Biochemist: The target is a peptidase A2 domain-containing protein from the TACK group, with this sequence: MRHVWVNARIGSVDLSRVIEVKALVDTGATLTVIPRSLANELGLVITGKSRVETGAGVIKVDRSRAWVEVEGRGEVVPVLVSDVIDKVLIGVTTLEVLELEVDPVTGRLRERTLLLY

The starting minibinder is: HNPREELDRSWRRMFRRFIARSYRSGRPEHVEELLRFMRDAANGDGEPSPEDRRDYQIFREEYEQFLREQQQQ

Structural biologist: The structures and binding effects discussed here all come from prediction, not measurement.

Biochemist: With the starting design as the reference, what do the binder changes E47→D and D55→N do?

Structural biologist: Computed binding holds level, so the reference stays. The shorter D47, in a loop, loses contact with target K49. Neutral N55, in helix 3, gives up the salt bridge to target R65, but binder E51 forms one instead, which may compensate.

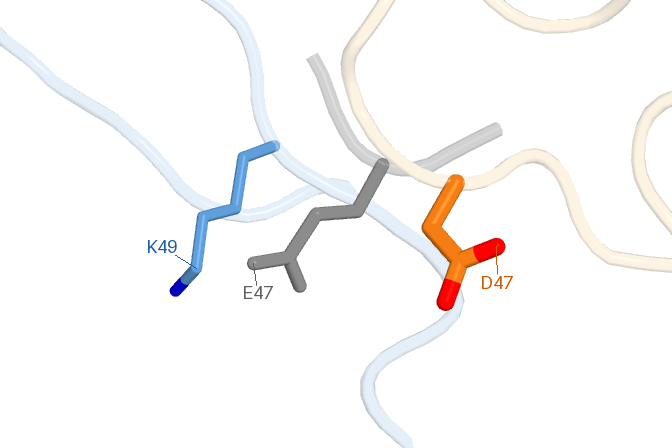
Binder E47→D near target K49, with the old side chain gray, the new one orange and the target blue. Dashes in these pictures mark polar contacts in a single prediction; the description keeps to bonds found in a majority of the models.

Biochemist: What about L7→I with R21→N?

Structural biologist: Computed binding goes up, and this mutant becomes the reference. Both positions lie in helix 1, where residue 7 only grazes the target either way. Binder R21 had a salt bridge to target E99 and a hydrogen bond to the V97 backbone. N21 still touches E99 but bonds to the E96 backbone. Binder R17 now bonds to the target's V97 backbone, and binder H30 to target E96. A compact residue at 21 may leave its neighbours room, though neither change is tested alone.

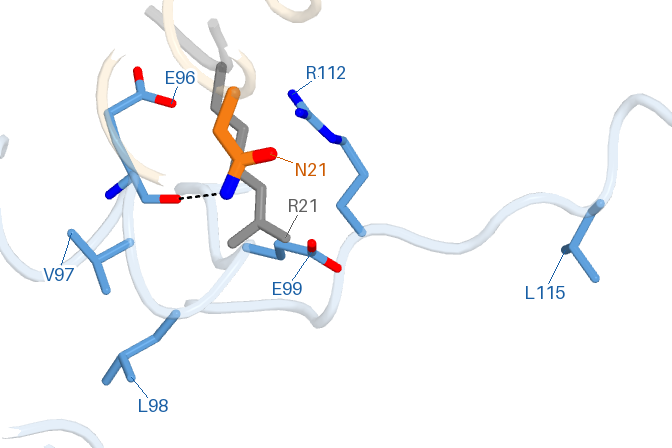
Binder R21→N beside target E96, V97, E99 and R112.

Biochemist: From there, how do N21→H and S22→A fare?

Structural biologist: They bring computed binding down. Binder H21 keeps the bond to the target's E96 backbone and adds contacts with E96 and R112, while residue 22 only brushes E96 before and after. Farther along the helix, binder W11 loses contact with target V76 and V77, so the local gains may come at a cost elsewhere.

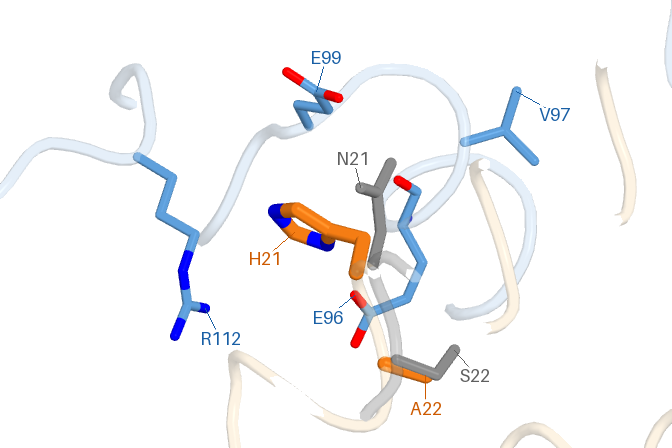
Binder N21→H and S22→A with target E96, V97, E99 and R112.

Biochemist: And R4→Q with F18→Y?

Structural biologist: Computed binding goes down. Binder Q4 removes a positive charge near target R65, and Y18 meets target T93, E96 and V97 just as phenylalanine does. The contacts don't explain the drop, although tyrosine's hydroxyl could be costly to bury.

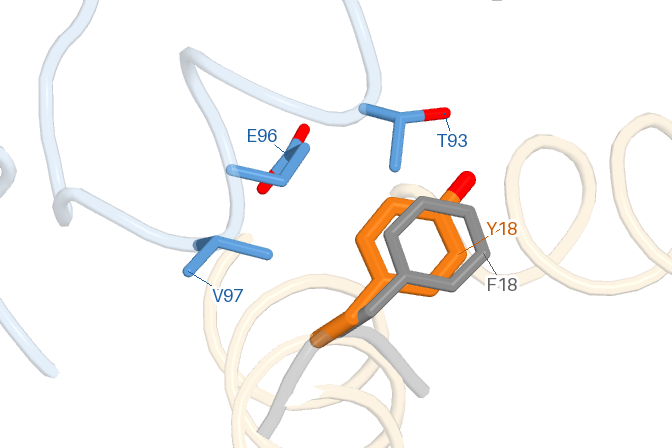
Binder F18→Y against target T93, E96 and V97.

Biochemist: What happens with R17→G and F37→I?

Structural biologist: Computed binding goes down sharply. Glycine erases binder R17's salt bridge to target E75, along with its backbone bond and packing at V97, and it also tends to destabilize helices. In helix 2, binder F37 spans target L31, S50, R63 and L80, whereas I37 reaches only T30. Binder A41 also loses target R63. Either change could account for much of the fall.

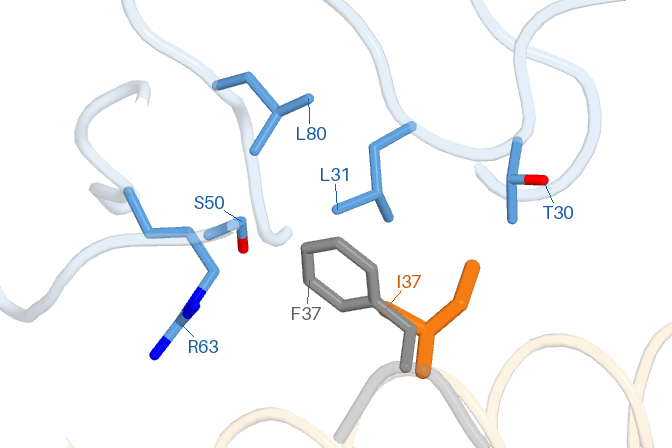
Binder F37→I among target T30, L31, S50, R63 and L80.

Biochemist: How about R17→Y with S25→E?

Structural biologist: That pair sends computed binding far down. The mutant cannot be placed reliably on the target, so its contacts are unknown. Chemically, tyrosine cannot replace the salt bridge to target E75, and glutamate puts a negative charge where binder S25 hydrogen-bonds to the acidic target E96.

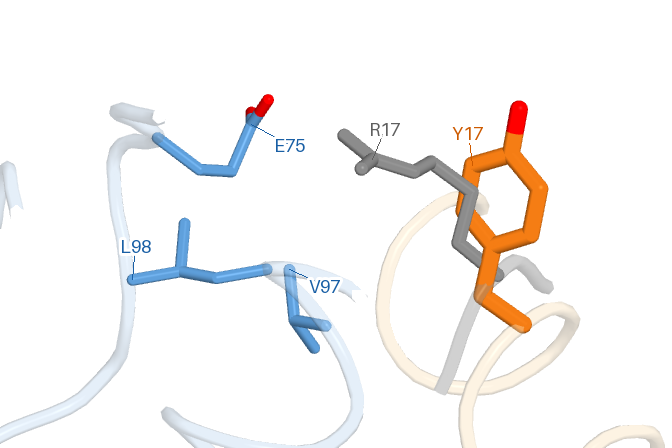
Binder R17→Y with target E75, V97 and L98.

Biochemist: What comes of N21→Y and L34→M?

Structural biologist: Computed binding moves down. Binder Y21 lies against target E96, E99 and R112 but lacks asparagine's backbone bond. In helix 2, M34 keeps target L31 and adds P78 and T93, while binder M14 loses target P78. A hydrogen bond to target E96 also passes from binder S25 to S22. The new side chains seem to gain contacts at the expense of existing ones.

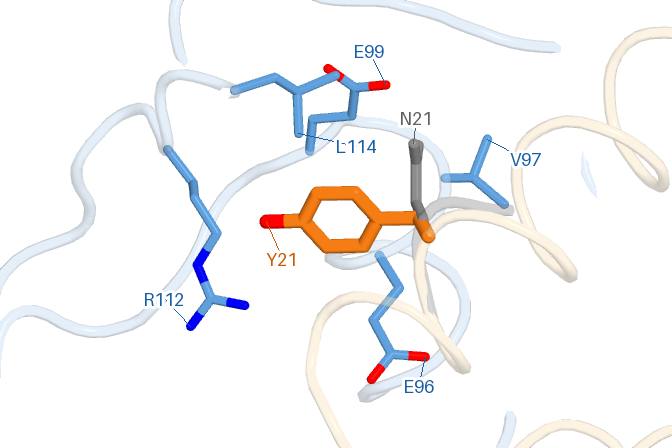
Binder N21→Y near target E96, V97, E99 and R112.

Biochemist: Suppose S22→A is paired with L34→V?

Structural biologist: Here too, computed binding goes down. Binder residue 22 still only skims target E96, and the shorter V34 trades target L31 for T93. Valine suits a helix less well than leucine, which may contribute, but S22→A has now appeared in two mutants with lower predicted binding and cannot be assumed harmless.

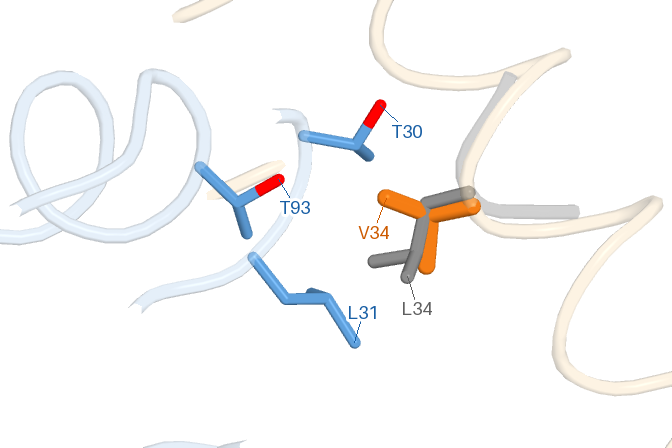
Binder L34→V beside target T30, L31 and T93.

Biochemist: What do N21→R and S25→R do together?

Structural biologist: They take computed binding down. Binder R21 forms a salt bridge with target E99, and R25 replaces serine's hydrogen bond with bridges to target E96 and E101. However, R25 also sits near the positive target R112, the binder shifts, and its R17 loses the bond to the target's V97 backbone. Extra salt bridges apparently don't repay that disturbance.

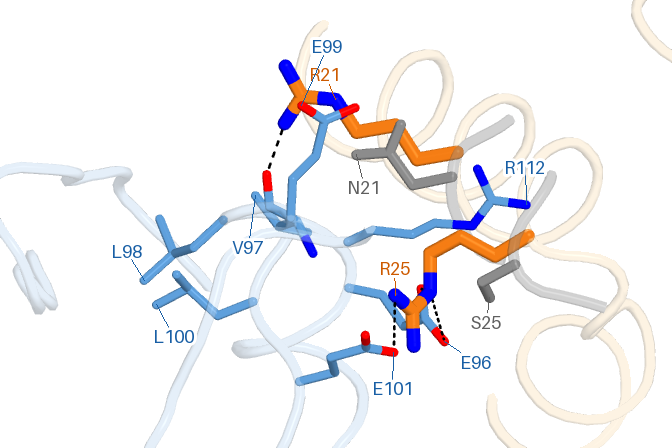
Binder N21→R and S25→R with target E96, V97, E99, E101 and R112.

Biochemist: And R17→M with S25→F?

Structural biologist: Computed binding is down against the reference. Binder M17 touches target E75, but can supply neither the salt bridge nor the bond to the V97 backbone. F25 rests on target E96 and R112 without serine's hydrogen bond, although binder S22 picks one up. Nonpolar contact looks like a poor substitute on this charged surface.

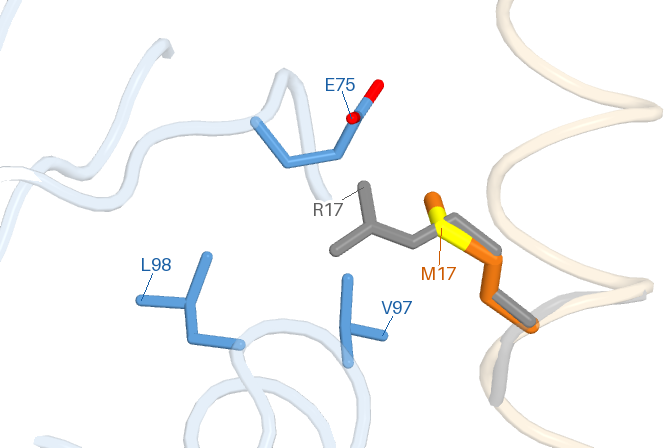
Binder R17→M near target E75, V97 and L98.

Biochemist: How does the mutant with F18→L and I58→M compare?

Structural biologist: Computed binding goes up by a large margin, making this the reference, with I7 and N21 retained. Binder L18 meets the same target T93, E96 and V97 as phenylalanine, and residue 58 in helix 3 has no lasting target contact either way. Binder R17 gains a bond to the target's G74 backbone and packing against E75, binder N21 settles against target E96, and binder D55 loses its bridge to target R65. The smaller leucine may let helix 1 seat better, but M58 could contribute through the binder's fold.

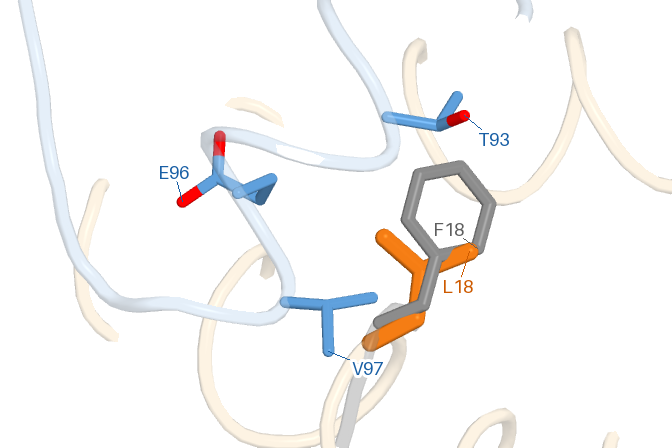
Binder F18→L against target T93, E96 and V97.

Biochemist: On that reference, what about W11→Q and S22→Y?

Structural biologist: Computed binding goes down steeply. Binder W11 covers target R65, V77 and P78, whereas Q11 keeps only R65 and adds a bond to the V76 backbone. Residue 22 touches target E96 either way. Binder R13, M14 and R17 lose contacts with target E75, P78 and G74, respectively. That suggests the broad ring steadies this stretch of helix, though Y22 may share the blame.

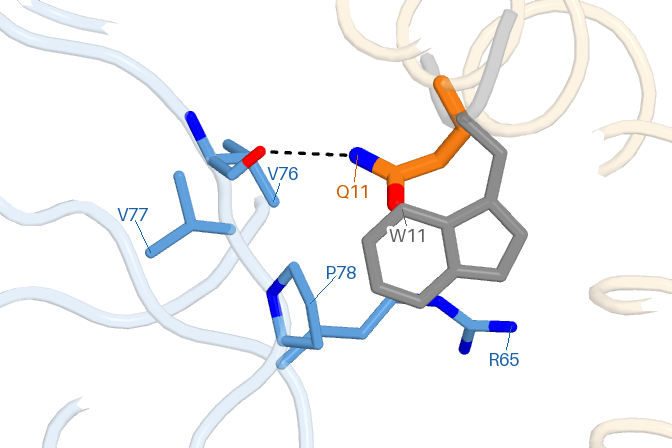
Binder W11→Q beside target R65, V76, V77 and P78.

Biochemist: What is the effect of R17→E with A41→Y?

Structural biologist: Computed binding goes a long way down, and no dependable bound arrangement emerges. Glutamate at 17 would probably repel target E75, which arginine attracts. Tyrosine may also be too bulky where binder A41, in helix 2, fits against target R63.

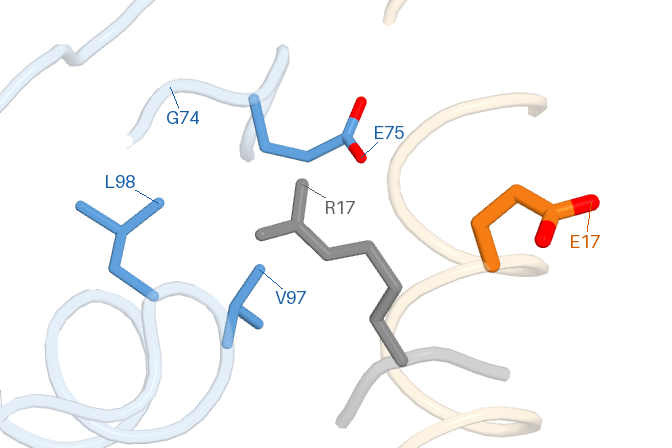
Binder R17→E, laid onto the reference's pose, with target G74, E75, V97 and L98.

Biochemist: And M14→H with L18→M?

Structural biologist: These also drive computed binding far down, leaving the binder's placement uncertain. In the reference, binder M14 nestles among target E75, V77, P78 and V97, and L18 shares V97. A rigid, polar histidine plausibly fits that largely nonpolar patch poorly, but its effect can't be separated from that of M18.

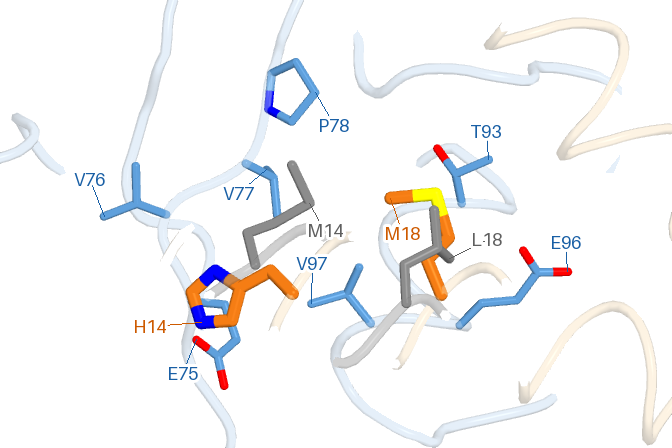
Binder M14→H and L18→M among target E75, V77, P78, T93, E96 and V97.

Biochemist: What if R17→M comes with R27→D?

Structural biologist: Computed binding goes down heavily. Binder M17 retains contact with target V97 but loses the E75 salt bridge and the bonds to the G74 and V97 backbones. In the loop after helix 1, binder R27 pairs with target E96 and E101, while D27 makes no lasting contact. Both changes remove positive charge facing acidic residues, a likely reason for the loss.

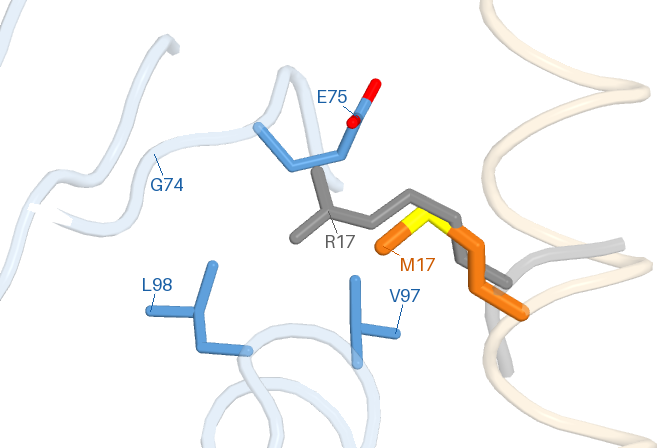
Binder R17→M with target G74, E75, V97 and L98.

Biochemist: How do L18→V and R24→E turn out?

Structural biologist: Computed binding is far down. Binder E24 exchanges arginine's bridge to target E99 for one to R112, relieving a like-charge pairing. But V18 keeps only target T93 and V97, losing E96, and binder R13 and R17 lose contacts around target G74 and E75. Valine may be too short to seat the helix as leucine does, though the charge reversal could matter too.

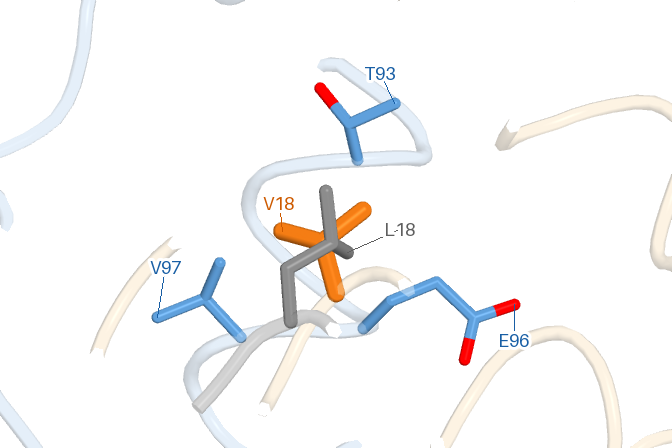
Binder L18→V near target T93, E96 and V97.

Biochemist: And L18→M with E33→N?

Structural biologist: The pair pulls computed binding down sharply. Binder M18 also keeps target T93 and V97 while losing E96, and binder R17 and N21 lose their bonds to the target backbone at G74 and V97, respectively. In helix 2, N33 only grazes target T30, to which E33 hydrogen-bonds. Shape at 18 seems to matter beyond hydrophobicity, although the lost T30 bond may contribute.

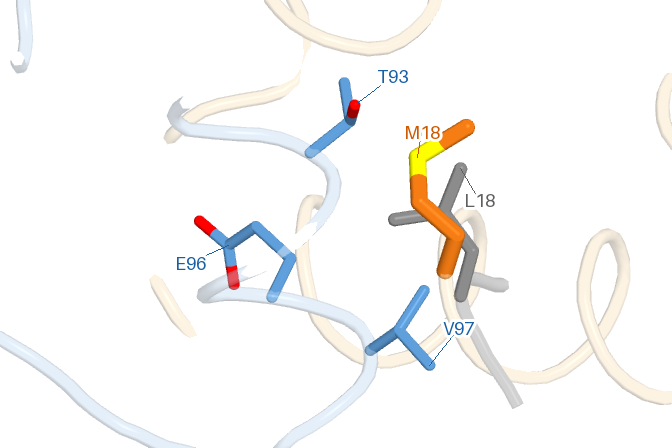
Binder L18→M beside target T93, E96 and V97.

Biochemist: Which design ranks highest overall?

Structural biologist: The one carrying L7→I, F18→L, R21→N and I58→M, whose predicted binding is far above that of the start and whose interface is modelled with confidence. Its sequence is: HNPREEIDRSWRRMFRRLIANSYRSGRPEHVEELLRFMRDAANGDGEPSPEDRRDYQMFREEYEQFLREQQQQ

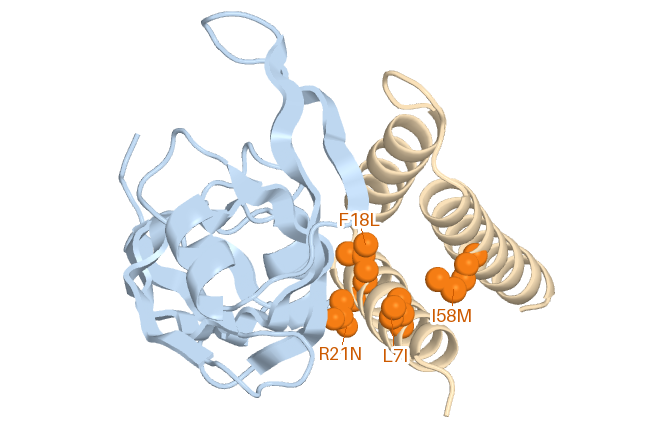
The whole final complex, with the target pale blue, the binder pale orange and the side chains of L7→I, F18→L, R21→N and I58→M as orange spheres.

Biochemist: So what does this target want from a binder?

Structural biologist: The changes come in pairs, so preferences at single positions are inferences. The predictions favor a nonpolar ridge on binder helix 1: a broad aromatic at 11 over target R65, V77 and P78, methionine at 14 between target P78 and V97, and leucine at 18 against target T93, E96 and V97.

Around that ridge they favor well-placed polar groups. Arginine at binder 17 pairs with target E75 and bonds to the target backbone, and every mutant replacing it has lower computed binding. A compact asparagine at 21, serine at 25 and arginine at 27 suit the acidic patch around target E96. On helix 2, the preference is for glutamate at 33 by target T30, phenylalanine at 37 over target L31 and L80, and a small residue at 41 by target R63. Binder D55's bridge to target R65 appears dispensable.

The predictions argue against acids at binder 17, 25 or 27, polar replacements at 11 or 14, bulky residues at 21 or 25, and extra contacts that unsettle the rest of helix 1.